Side-chain substitutions in a minibinder against ComFB

The starting design was a 63-residue minibinder that laid two helices against a largely helical face of its target, competence protein ComFB. All structures and binding effects described here were inferred by computation, not observed.

Target sequence: MKSKLHNYIEDLIWEHIEEELKLWKDICICDQCRLNIAAHVLNHTKPRYYATQNGYSHYVHDSQSGEQLVADVTLGITAAIRVVAKSPNHDSTLGSE

Starting binder: SSSSFSSSETVEELIERIAIDMRIVAYLLRKYKSADGENREIVAEAIERKLEKIRQLIRKILQ

A model of the two together, with the target as the first chain:
Amino acid sequence: MKSKLHNYIEDLIWEHIEEELKLWKDICICDQCRLNIAAHVLNHTKPRYYATQNGYSHYVHDSQSGEQLVADVTLGITAAIRVVAKSPNHDSTLGSE
Amino acid sequence: SSSSFSSSETVEELIERIAIDMRIVAYLLRKYKSADGENREIVAEAIERKLEKIRQLIRKILQ
């Protein structure tokens, strides 16, 4: 069965996160930090669920709403990096407890 | 479809990416106008980073 619920914000995070990370100096870009950033964005950005091809196409092909969602994700990633860089969870402190 | 992407991007793909990013900056500037407190600083930083990405994309074309 392929009855799946998707969050288009998560799709955008994975599409954009690598390019956004390259714009920062002196931050950790390990897999755990990427996951922490993605989780932070998902928890602080209004979700955009879809379960059909029509719902997906609305997000992808509507240039006005698509660009707004990319801007929201860009902003969310920026906010998440500021949090993660301030308290890197996988540094020595995360691995102790 | 059956096409495979290489790691390099065409000039047309770069131009399209630049145009999209310019419109994203415009959206972020509108958010900046209505933002306050720490959210205003976060929006400004997002704008600065996106502008740097645009500059890098342009440099790839000019190379």

On the binder's first helix, I24, Y27 and L28 gathered around target A71, while R23 and K31 formed salt bridges with target E67 and D72. The second helix covered target L23, W24, L75, T78 and A79, pairing binder E41 and E45 with target R82, K50 with E20, and K53 with E19. A script chose substitutions, always applying them to the running best. Substituted residues below belong to the binder, and their partners to the target.

In L28F/I42D/R49F, the original L28 lay against A71, I42 against A79 and R82, and R49 against L23 and W24, with a hydrogen bond to the L23 backbone. Computed binding went down sharply. No reliable complex emerged, so explanations are tentative, but aspartate suits a nonpolar contact poorly and phenylalanine cannot donate that hydrogen bond.

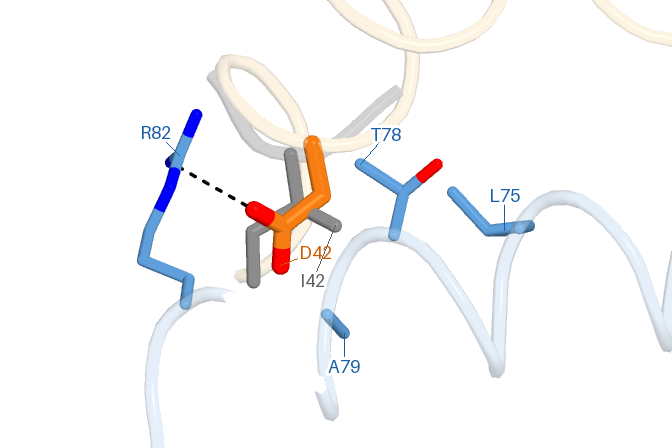
I42D near target L75, T78, A79 and R82, with the old side chain gray, the new one orange and target residues blue. The close-ups each come from a single predicted structure, whose polar contacts are dashed; the text follows the consensus of the predictions, so the two can differ.

K31H/E38Q/Q56W replaced the lysine paired with D72 and residues that only grazed R82 and L23, respectively. The design was inferior by the score. H31 hardly reached D72, Q38 remained marginal, and W56 found no lasting partner. Histidine is shorter than lysine and mostly uncharged, so the lost salt bridge was a plausible cause.

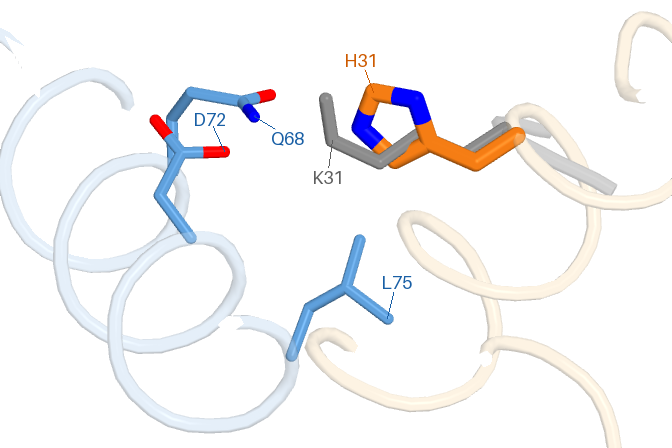
K31H with target Q68, D72 and L75.

R17Y/E41R altered R17, which had no consistent target contact, and E41, which paired with R82. Predicted affinity fell. Y17 stayed clear of the target, while R41 brought a positive charge near R82, probably turning attraction into repulsion.

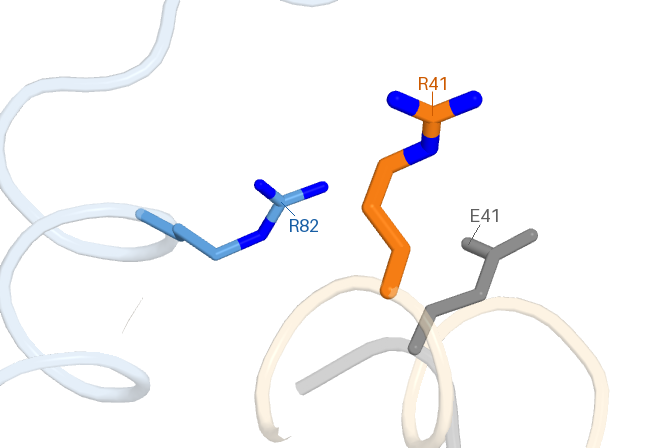
E41R beside target R82.

R49K/E52L changed the arginine lying against L23 and W24 and a glutamate that merely brushed L23. Computed binding went up, and this design became the running best. K49 preserved the arginine's contacts, including the backbone hydrogen bond, and L52 settled against L23. The added leucine pairing was the likelier source of the gain, although neither substitution was tested alone.

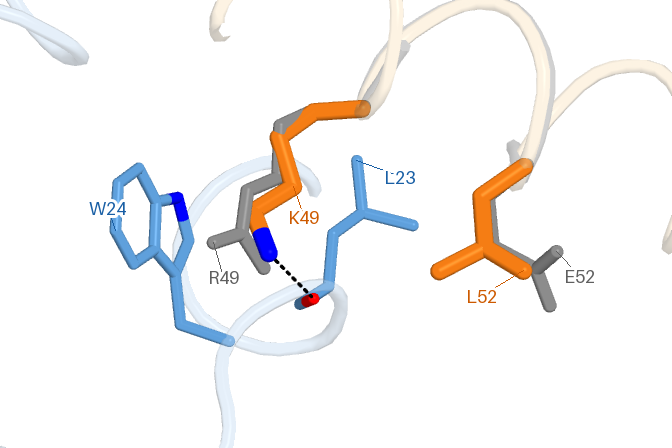
R49K and E52L with target L23 and W24.

Next came E45Y/A46H/Q56L. E45 had rested on W24 and T78 while pairing with R82, A46 had lain against L75 and T78, and Q56 had skimmed L23. The combination was predicted to impair binding. Y45 only grazed L23 and T78, and L56 engaged nothing consistently. H46 hydrogen-bonded to T78 and the T74 backbone, but the first helix's contacts shifted, with I24 leaving V70 and A71 for E67. The new bonds apparently could not offset this rearrangement and the lost salt bridge.

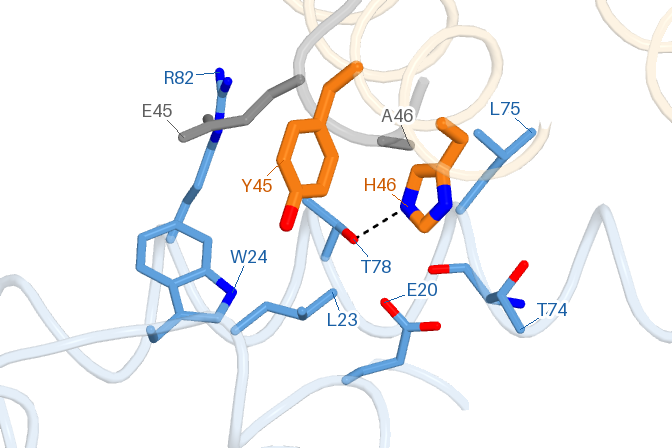
A46H and E45Y near target L23, W24, T74, L75, T78 and R82.

S1N changed the first residue, in a loop away from the interface. Predicted affinity was essentially unchanged, and the running best was retained. Asparagine, like serine, found no partner.

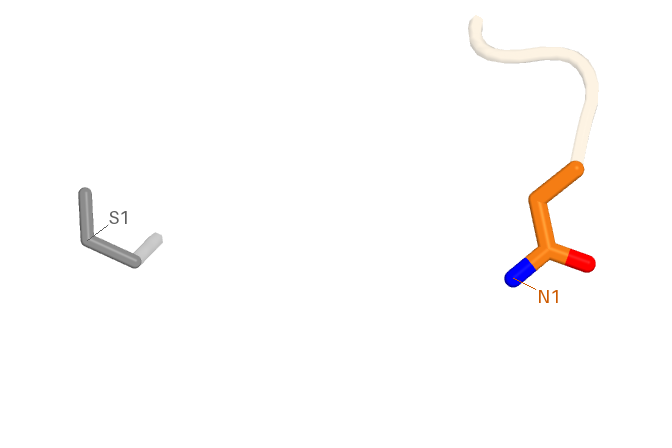
S1N, with the old binder laid onto the new pose and no target residue close enough to draw.

In Y27F/K49R/K53E, Y27 had touched Q68 and A71 and hydrogen-bonded to D72, K49 had held L23 and W24, and K53 had paired with E19 while touching L23. The result was inferior by the score. F27 lost the hydrogen bond but added E67, and R49 reproduced the lysine's contacts. E53 sat near the acidic E19 and E20, making repulsion the leading explanation.

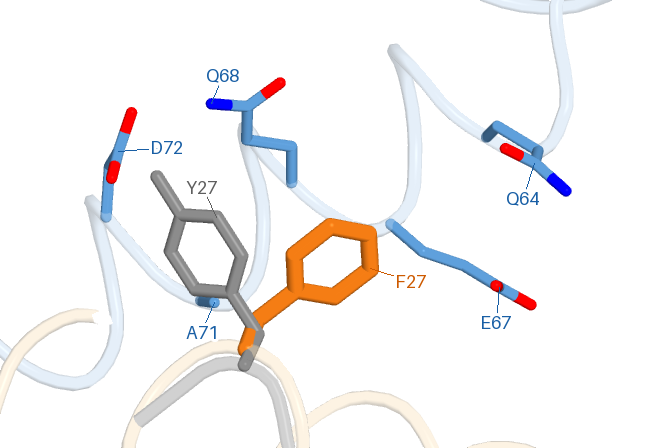
Y27F with target Q64, E67, Q68, A71 and D72.

Y27L/L28G/E41Q replaced the same tyrosine, a leucine now only lightly touching A71 and L75, and a salt-bridge partner of R82. Predicted affinity fell steeply. The binder could not be placed with confidence. Glycine may have destabilized the helix and glutamine lacks the charge to complement R82, but individual effects could not be separated.

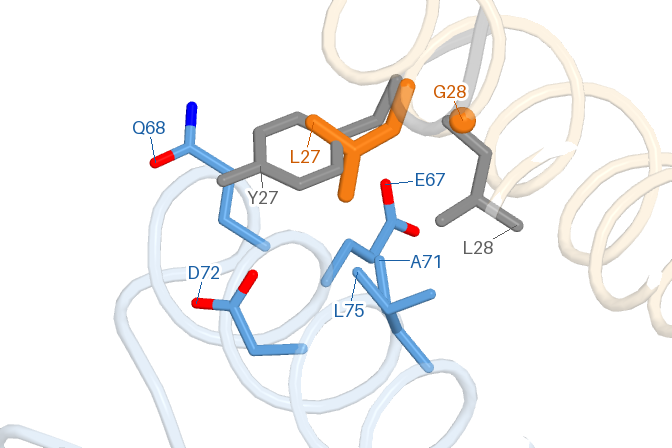
Y27L and L28G, laid onto the earlier design's pose, near target E67, Q68, A71, D72 and L75.

K31H/K53E removed two lysines, K31 now lying along L75 and K53 paired with E19. The pair was expected to hurt binding. H31 made only glancing contact with D72, and E53 again faced E19 and E20. Each substitution had appeared in an earlier inferior design, consistent with these acidic patches preferring positive partners.

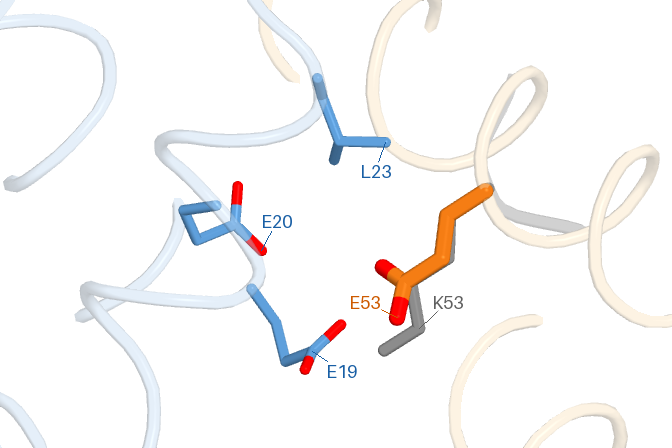
K53E with target E19, E20 and L23.

I24W/I42M exchanged the isoleucine seated on V70 and A71 and the one against A79 and R82. Computed binding dropped substantially. No dependable pose was obtained. Tryptophan may have been too bulky for a site so close to the target helix, though the flexible methionine could also have contributed.

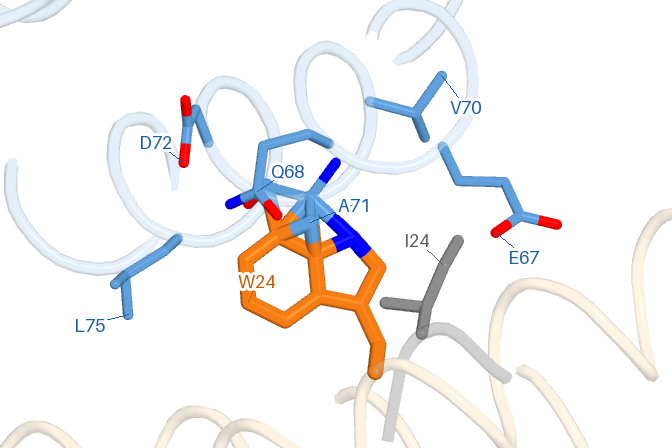
I24W near target E67, Q68, V70, A71, D72 and L75.

L28T/K31I/E41F involved the leucine near A71 and L75, the lysine along L75, and the glutamate paired with R82. This design was far inferior by the score. T28 scarcely met A71, I31 kept the L75 contact, and F41 had no stable partner. Losing the R82 salt bridge probably mattered, and both new β-branched residues may have suited the helix less well.

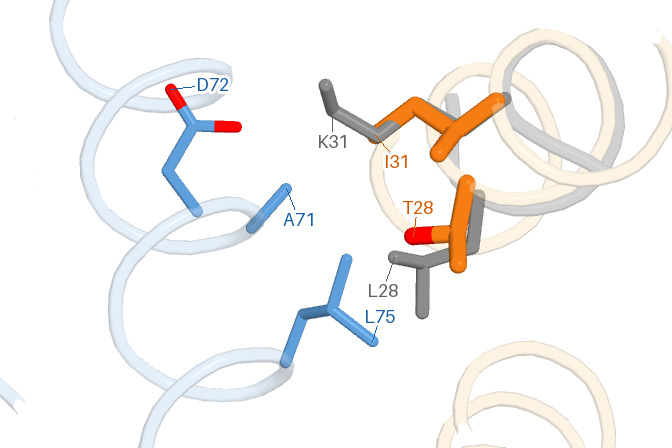
K31I and L28T with target A71, D72 and L75.

Y27L alone replaced the tyrosine that touched Q68 and A71 and hydrogen-bonded to D72. Predicted affinity rose, and the design became the running best. L27 lay against E67 and A71, and I24 also reached E67. A compact aliphatic side chain seemingly fitted here well enough to make the hydrogen bond dispensable. The earlier loss with Y27L/L28G/E41Q therefore probably arose from the other substitutions.

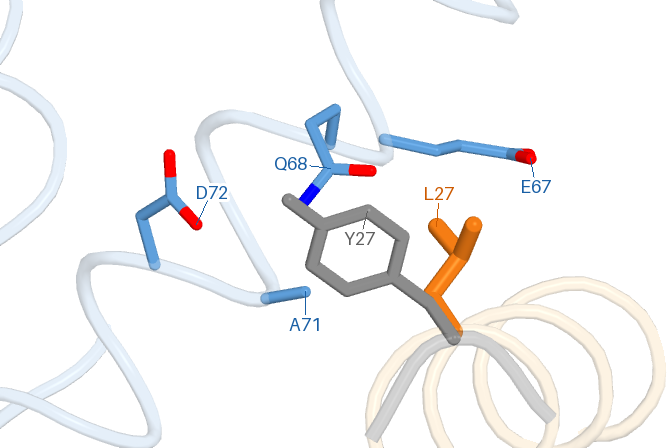
Y27L with target E67, Q68, A71 and D72.

E45L/K50F/Q56T replaced the glutamate spanning W24, T78 and R82, the lysine paired with E20, and the glutamine at the edge of L23. It was predicted to impair binding severely. L45 kept the same neighbours without the salt bridge, F50 met T74, and T56 stayed clear. K53 switched its salt bridge from E19 to E20. Nonpolar contact appeared a poor replacement for charge pairing.

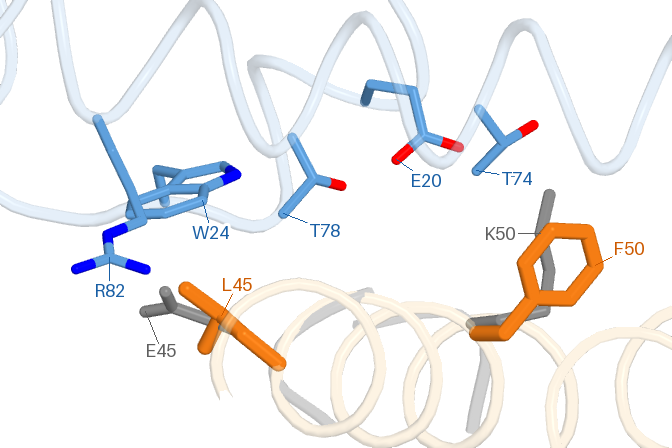
E45L and K50F with target E20, W24, T74, T78 and R82.

L27W/L52N changed the leucine on E67 and A71 and the leucine on L23. Computed binding went down. W27 extended to Q64 and Q68 as well, whereas N52 lost hold of the target. The broader aromatic contact either did not help or was outweighed by the loss at L23.

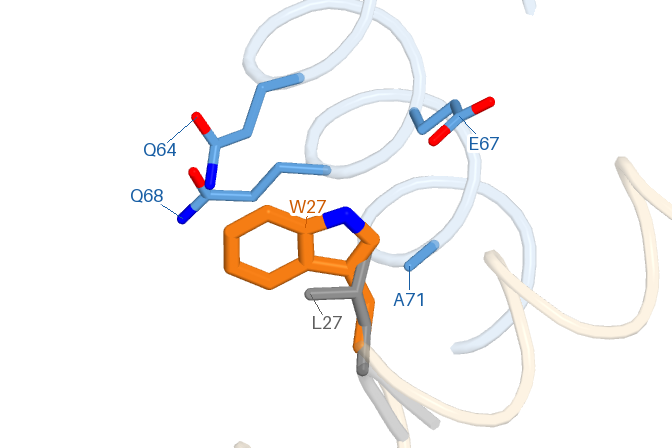
L27W with target Q64, E67, Q68 and A71.

S2P/F5I altered loop residues that had no regular contact with ComFB. The score was about level, and neither was carried forward. The replacements likewise stayed off the interface.

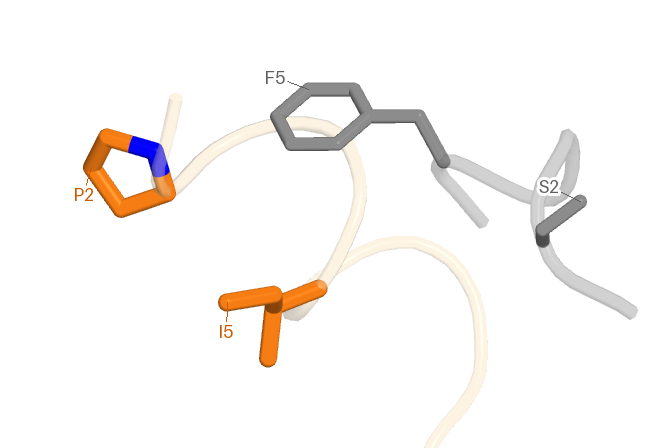
F5I and S2P, with the old binder laid onto the new pose and no target residue within drawing range.

S4A changed another unengaged residue in that loop. Computed binding held steady, leaving the running best in place. Alanine gained no contact, suggesting that this segment contributed little.

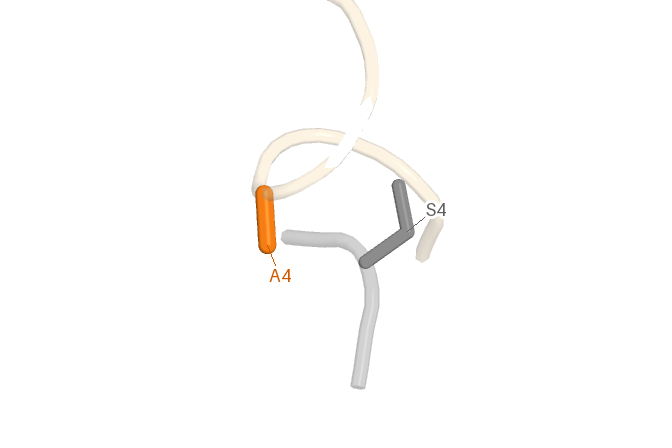
S4A, with the old binder laid onto the new pose and no target residue nearby to draw.

In R23D/E45M/L52N, binder R23 had paired with E67, E45 with R82, and L52 had covered target L23. The set was expected to hurt binding greatly. D23 placed a negative charge beside E67, M45 touched W24, T78 and R82 without charge pairing, and N52 disengaged. Any of these losses could have contributed.

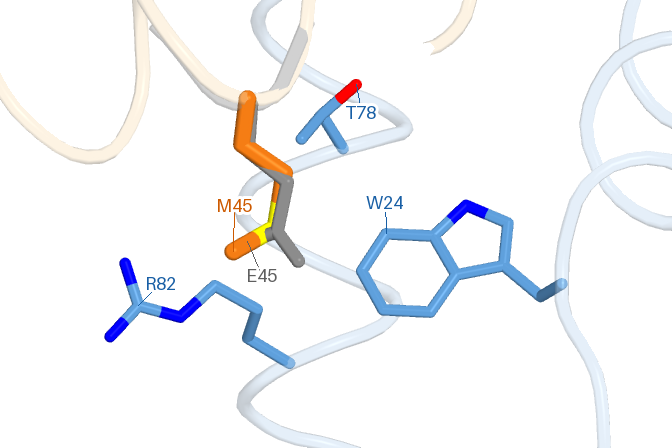
E45M with target W24, T78 and R82.

F5I/R17K/V43A changed the free loop phenylalanine, an arginine that by then paired with E19, and a valine against L75. The design was superior by the score and became the running best. I5 and K17 made no persistent contact, and A43 only brushed L75. Elsewhere, L28 gained L75 and I42 gained T78, while A46 lost L75. The smaller, helix-favoring alanine may have let the helices settle differently, but the contacts did not clearly explain the gain.

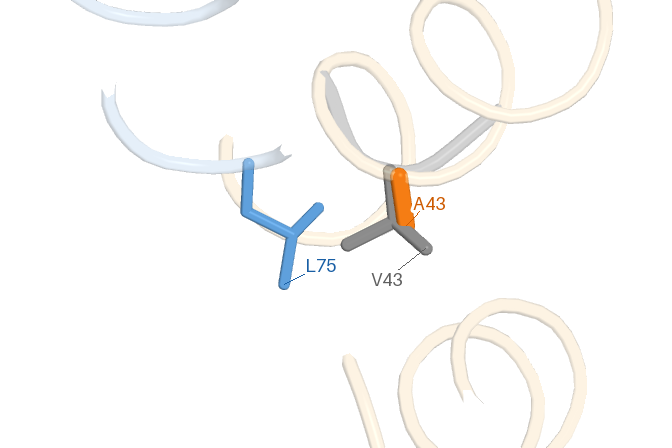
V43A beside target L75.

The best design overall carried F5I/R17K/Y27L/V43A/R49K/E52L. It was far superior to the start by the score, and its interface was predicted with confidence.

Final binder: SSSSISSSETVEELIEKIAIDMRIVALLLRKYKSADGENREIAAEAIEKKLLKIRQLIRKILQ

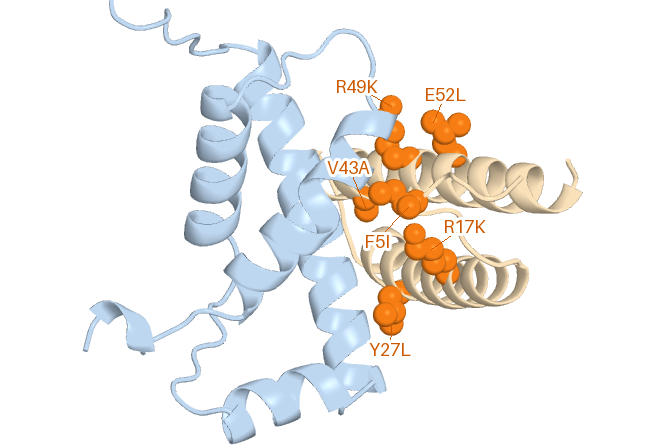
The final complex, with the target pale blue, the binder pale orange and side chains differing from the start as orange spheres.

Against ComFB, the predictions favor a compact nonpolar core bordered by complementary charges. Aliphatic side chains at binder positions 24, 27 and 28 cover the region around target A71, isoleucine at 42 covers T78 and A79, and alanines at 43 and 46 suit the neighbouring surface. Target L23 is well served by leucine at 52 and by a long hydrogen-bond donor at 49, which also touches W24. Around this core, the predictions favor glutamates at binder 41 and 45 for target R82, and positive residues at 23, 31, 50 and 53 for target E67, D72, E20 and E19, respectively.

They disfavor reversing or removing these charges, adding bulk at 24 or 46, and replacing the leucines at 28 or 52 with glycine or polar residues, although this evidence came from combined substitutions. The N-terminal loop appears tolerant of change, with little predicted affinity to be gained there.